# Nanobody side chains against a RelE/ParE family toxin

The target is a type II toxin-antitoxin system RelE/ParE family toxin from Actinomycetota, possibly a single domain of it.

Target sequence: MQTFISVKYEVKFTGGALRDLDALPSAIAWAVLAFCDGPLAENSKRVGKALRNQLNGLHSARRGESRIIYRVDETVVTVDVVRIRHRAQAYQGKA

Starting nanobody, numbered sequentially along the chain: QVQLQESGGGLVQAGGSLRLSCAASGNTDKFQAMGWYRQAPGKEREFVAAISIAGITKYADSVKGRFTISRDNAKNTVYLQMNSLKPEDTAVYYCASEDGEYWGQGTQVTVSS

Computed backbone of the complex, before any changes:
């Protein structure tokens, strides 16, 4: 028997993620908030992929030009957004 | 199918406070993040604040520390508490869905010196 109803996770932002969101242009911030309210909360493991090595325990999902880095805690049914990286910012001194 | 109704605008003296409300009705299953924009005469519409359904907020720099956005998900209503108002805050304030797809008709806020 298949369930077609996803469990909706509570999405929280770390201080780092809040600062990242604050720095985004408004249109991009709106897109990130909408993603977190819907797809991320409903299907956190499907909408992104697990990261490896030094980033073990984190996931990454892409929304347009932004990457959302997050941790899924199935025990308390939460998603902790750790970072939001905008693709244009990836060129700023990170060579 | 979706209606946004702003209220709470008016005339207030500089330094004063106002609280705007925006009630969403209709097919609100499609409203997740909501927010406010404003437009002064002769100026472009500008972002003011947004709030996600989980309560995550974003503010324009010009209003940080003075304005607070909040929401009551049971009522599908978003609020904008505006403190320490300045004449520069005079504008029509619009409630908007996440990306501006749906807008209210606007409510006038006038701040006199």
């Amino acid at each position: 028997m298949q369930t077609f109803i996803s469990v909706k996770y509570e999405v929280k932002f770390t201080g780092g993620a809040l600062r990242d969101l604050d720095a985004l242009p408004s249109a991009i911030a709106w897109a990130v908030l909408a993603f977190c309210d819907g797809p991320l909360a409903e299907n956190s493991k499907r909408v992104g992929k697990a990261l490896r090595n030094q980033l073990n325990g984190l996931h990454s999902a892409r929304r347009g030009e932004s990457r959302i880095i997050y941790r899924v805690d199935e025990t308390v049914v939460t998603v902790d957004v750790v970072r939001i990286r905008h693709r244009a910012q990836a060129y700023q001194g990170k060579a | 199918q979706v209606q946004l109704q702003e209220s709470g605008g008016g005339l207030v003296q500089a330094g004063g406070s106002l609280r705007l409300s925006c009630a969403a009705s209709g097919n609100t299953d499609k409203f997740q993040a909501m927010g406010w924009y404003r437009q002064a005469p002769g100026k472009e519409r500008e972002f003011v604040a947004a709030i996600s359904i989980a309560g995550i907020t974003k503010y324009a720099d010009s209003v940080k520390g003075r304005f607070t956005i909040s929401r009551d998900n049971a009522k599908n209503t978003v609020y904008l508490q505006m403190n320490s108002l300045k004449p520069e805050d005079t504008a029509v304030y619009y409630c908007a869905s996440e990306d501006g797809e749906y807008w209210g008709q606007g409510t006038q806020v006038t701040v006199s010196s």

Every structure and binding outcome here is a model's prediction, not a measurement.

## The binder's CDR loops

The first candidate swaps A to L at position 33 in CDR1 and I to V at position 53 in CDR2, and it scores below the starting design. Neither sequence docks convincingly, so there are no contacts to explain the drop. The start remains the working design.

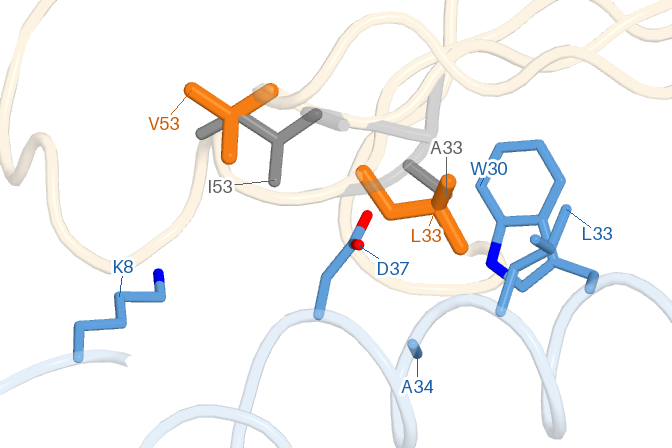
A to L at 33 and I to V at 53 near target W30, L33 and D37, with old side chains gray, new ones orange and target residues blue. Throughout, dashed lines are the polar contacts of just the one model drawn; only those that persist from model to model count as bonds in the text.

Pairing A to I at position 33 with S to G at position 97 in CDR3 is computed to be unfavorable. The first swap adds branched bulk and the second loosens the backbone, but without a reliable pose neither can be blamed. Both are dropped.

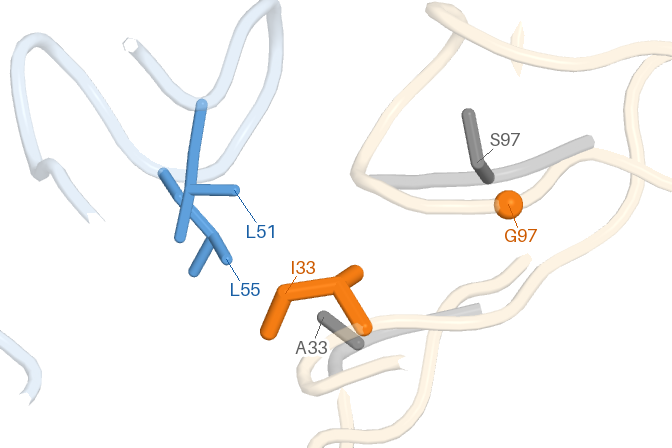
A to I at 33 and S to G at 97, with target L51 and L55.

With G to M at position 35 in CDR1 and I to R at position 53, the nanobody is less likely to bind, by the model. Its placement is still uncertain, so the cause is unclear and the start stays.

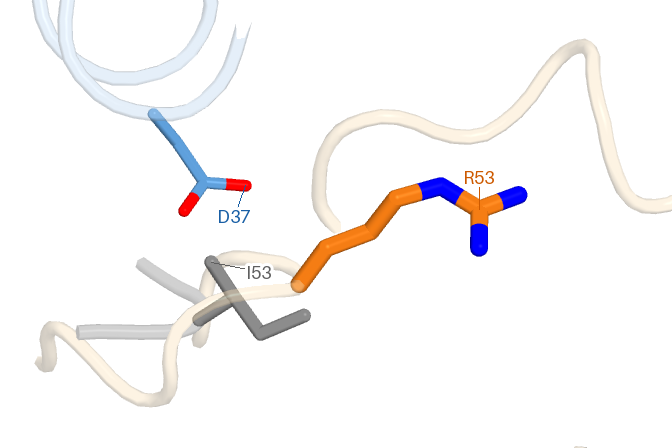
I to R at 53, with target D37.

Swapping F to Y at position 31 in CDR1 is expected to enhance affinity. A credible pose now appears, in which Y31 grazes target D37. Tyrosine adds a polar hydroxyl, but so faint a contact hardly explains the gain. This becomes the working design.

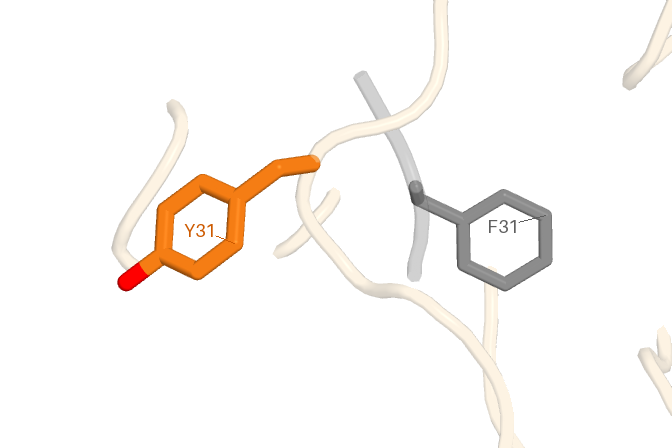
F to Y at 31, with no target residue close enough to show.

## CDR3 and CDR2 along the target's helices

D to E at position 99 in CDR3 is predicted to be harmless, with no real gain. D99 rests against target W30, and glutamate, one methylene longer, also reaches target A31. The extra reach seems to be worth little by itself, and D99 stays.

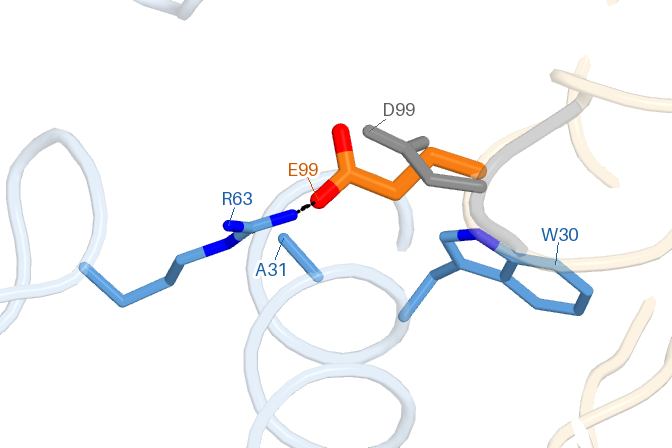
D to E at 99, with target W30, A31 and R63.

The candidate with T to S at position 57 in CDR2 scores about level with the working design. T57 brushes target L18 and L21, while serine, lacking the methyl, brushes only L21. That marginal contact appears dispensable, but the swap is not kept.

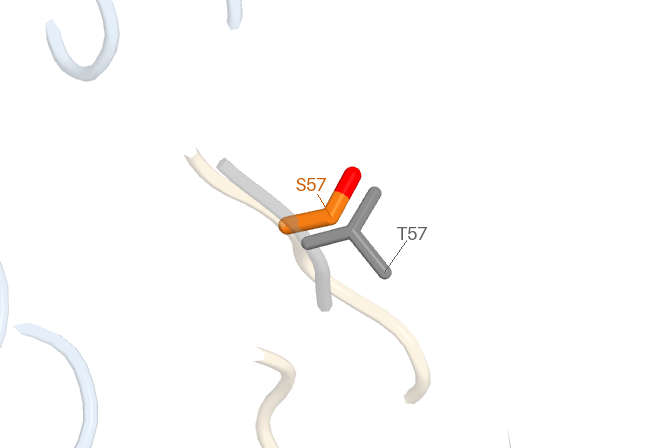
T to S at 57, with no target residue near enough to draw.

S to T at position 52 in CDR2 is expected to reduce affinity sharply. S52 lies against target L33 and hydrogen-bonds to target D37, whereas the threonine version has no dependable pose. Threonine retains the hydroxyl, so the likely problem is its extra methyl in a tight space. S52 stays.

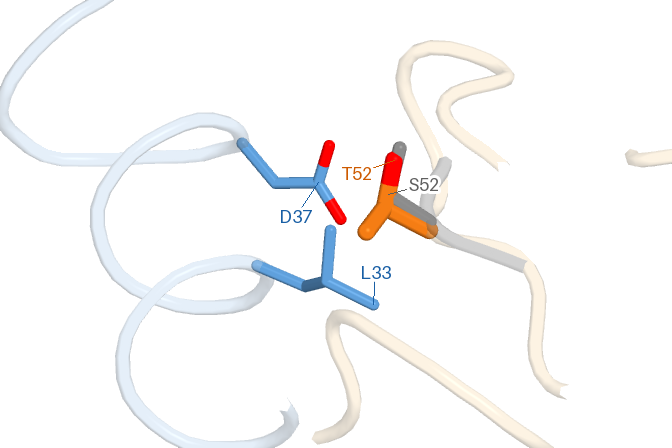
T in place of S at 52, overlaid on the earlier pose beside target L33 and D37.

Combining D to E at position 99 with E to K at position 101, both in CDR3, is computed to be favorable. Where D99 meets only target W30, E99 now contacts W30, A31 and A34 and forms a salt bridge with target R63. Binder I56 also gains packing against target L18.

Position 101 makes no lasting target contact with either residue. Since E99 alone makes no real difference, K101 seems to contribute indirectly, perhaps by removing a nearby negative charge and letting the loop settle. Both swaps enter the working design.

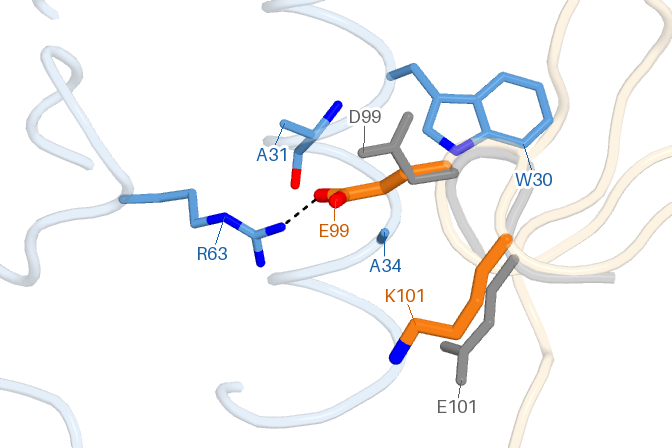
D to E at 99 and E to K at 101, with target W30, A31, A34 and R63.

## Around target W30 and D37

G to S at position 35, together with Y to F at position 59 in CDR2, is predicted to be very harmful. Beforehand, G35 just reaches target W30 and Y59 just reaches target S26. Afterward, the model cannot place the binder reliably. Serine may crowd the tryptophan, or the lost tyrosine hydroxyl may matter, and this pair cannot separate the two. Neither is kept.

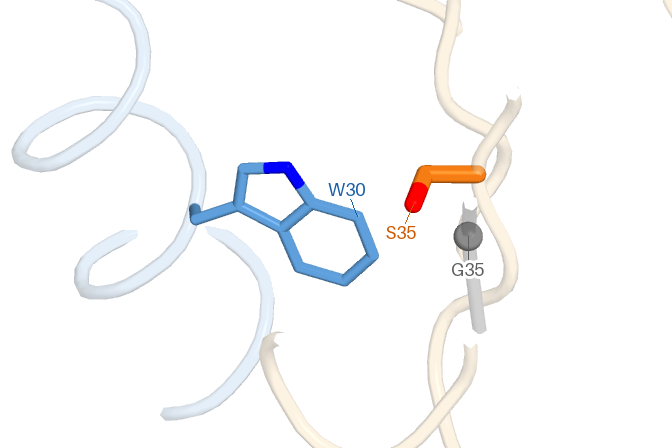
G to S at 35, with target W30.

Q to N at position 32 in CDR1 is expected to leave affinity about unchanged. Q32 skims target D37, and the shorter amide skims both D37 and K8, while binder A96 picks up contact with target W30. These additions apparently count for little, and Q32 remains.

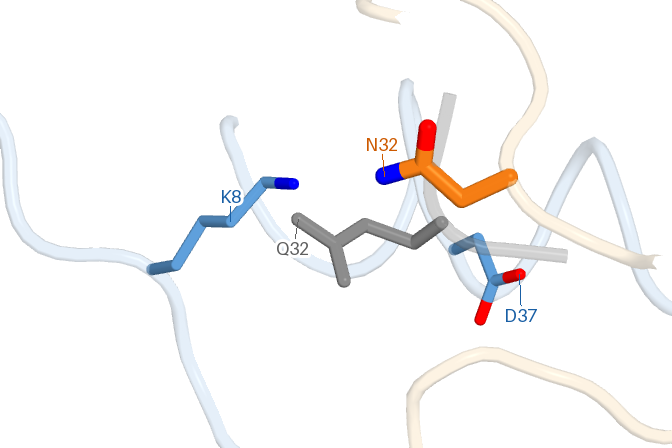
Q to N at 32, with target K8 and D37.

A candidate carrying S to R at position 52 and E to D at position 98 in CDR3 scores far below the working design. Light contacts from S52 to target L33 and D37, and from E98 to target W30, give way to an uncertain pose. Arginine could pair with D37 in principle, but it is probably too large where even threonine fares badly. The shorter acid at 98 may also contribute, and both swaps are discarded.

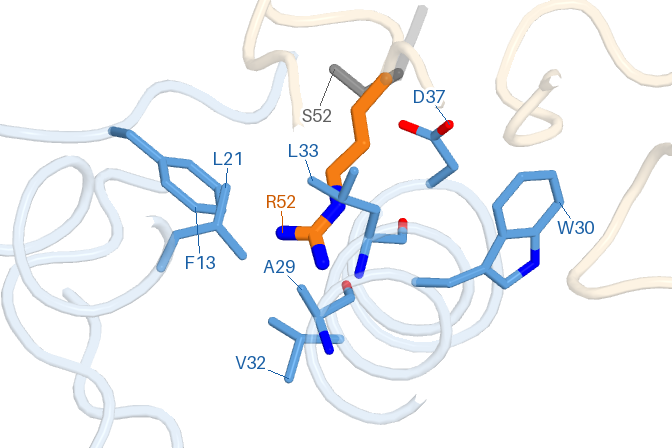
R in place of S at 52, overlaid on the earlier pose near target W30, L33 and D37.

Swapping Y to F at position 31 and A to P at position 33 makes the nanobody more likely to bind, by the model. Neither aromatic residue at 31 holds a contact in this comparison. A33 packs against target L33 and makes a backbone hydrogen bond to target D37. Proline has no backbone NH and that bond is lost, but its ring nestles against target W30, L33 and A34.

Broader nonpolar packing and a stiffer loop plausibly explain the gain, although proline is never tested alone. Both swaps carry forward, restoring the original F31.

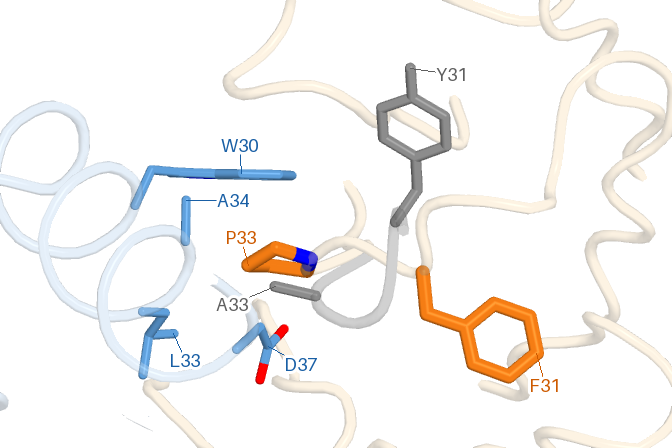
Y to F at 31 and A to P at 33, with target W30, L33, A34 and D37.

## CDR2 and the end of CDR1

I to V at position 56 in CDR2 is computed to be neutral. Both side chains sit against target F13 and L33, suggesting that this hydrophobic patch accepts either branched residue. The working design keeps I56.

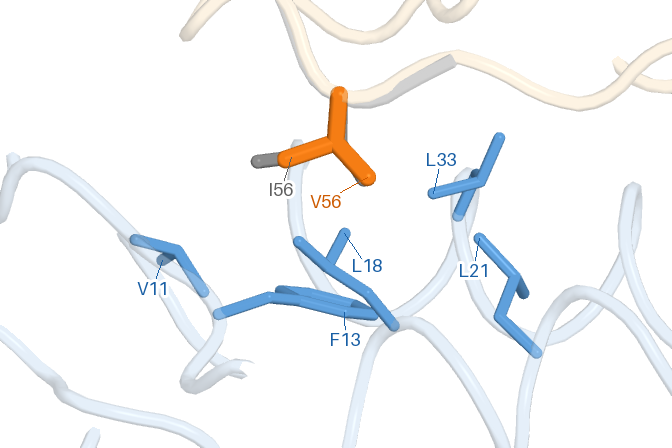
I to V at 56, with target V11, F13, L18, L21 and L33.

S to H at position 52 plus T to I at position 57 is expected to reduce affinity greatly. S52 packs against target L33 and T57 lightly meets target L21, but the candidate has no trustworthy pose. A bulky ring at 52 fits the crowding explanation, though isoleucine may share the blame. Neither is adopted.

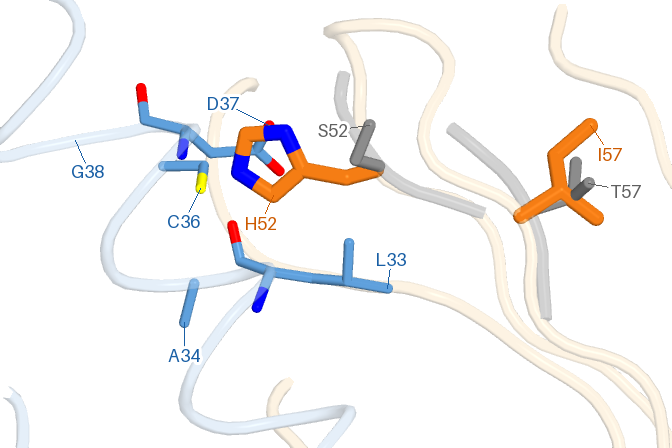
S to H at 52 and T to I at 57, overlaid on the earlier pose near target L33, A34 and D37.

On its own, S to D at position 52 is computed to be strongly unfavorable. Serine's contact with target L33 disappears along with any well-defined pose. Aspartate is larger and would bring negative charge beside a leucine and the acidic target D37, so size and charge may both count against it. Serine is retained.

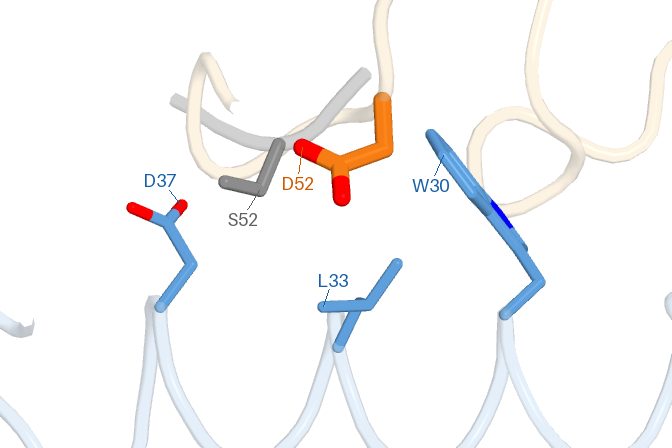
S to D at 52, with target W30, L33 and D37.

G to R at position 35 leaves the nanobody much less likely to bind, by the model. G35 only grazes target W30, yet with arginine the docking becomes unreliable. Glycine's value is probably the room it leaves for the tryptophan, which also fits the poorer candidates carrying methionine or serine here. G35 stays.

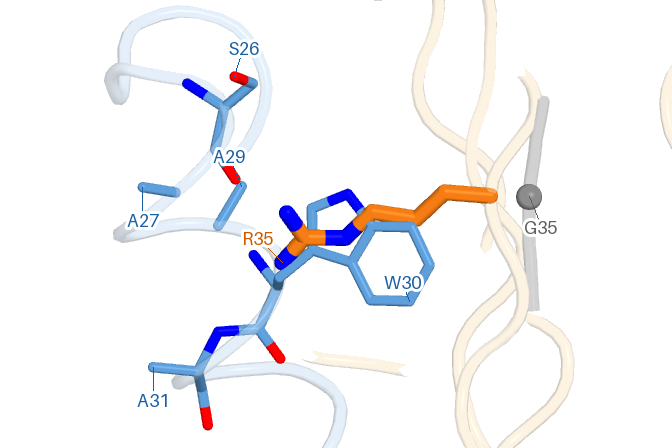
R in place of G at 35, overlaid on the earlier pose near target S26, A29 and W30.

## The whole interface

The best design overall differs from the start by A to P at position 33, D to E at position 99 and E to K at position 101. It scores far above the start, and the model is moderately confident in its interface.

Final sequence: QVQLQESGGGLVQAGGSLRLSCAASGNTDKFQPMGWYRQAPGKEREFVAAISIAGITKYADSVKGRFTISRDNAKNTVYLQMNSLKPEDTAVYYCASEEGKYWGQGTQVTVSS

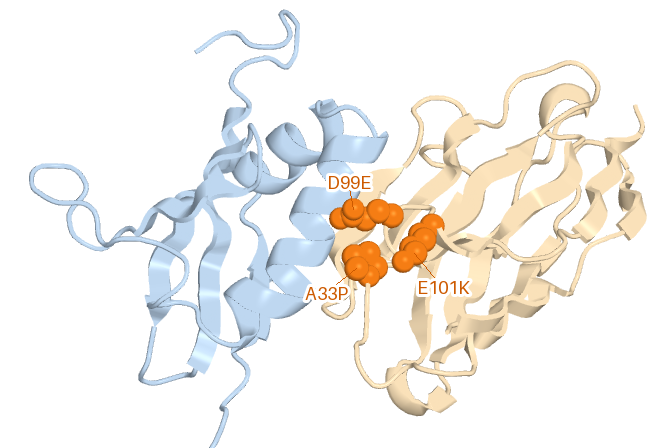
The final complex, with the target pale blue, the binder pale orange and the changed side chains as orange spheres.

The predictions favor a binder that surrounds target W30 with nonpolar surface. Binder P33, A50, E99 and framework residues Y37 and F47 all pack against it, and Y37 adds a hydrogen bond. Beside this, the patch at target F13 and L33 suits a branched hydrophobic residue at binder position 56, either I or V.

Polar contacts complete the modelled site. Binder E99, in the presence of K101, pairs with target R63, and the backbone of binder I53 hydrogen-bonds to target D37. Binder K58 bonds to the backbone of target L21, D22 and L24, while binder K64 forms a salt bridge with D22. Binder D61 sits near that same acid, a possible repulsion that no candidate tests.

Above all, the predictions favor keeping serine at binder position 52 and glycine at 35. Avoid added bulk at either position, since every candidate that enlarges one is computed to be unfavorable.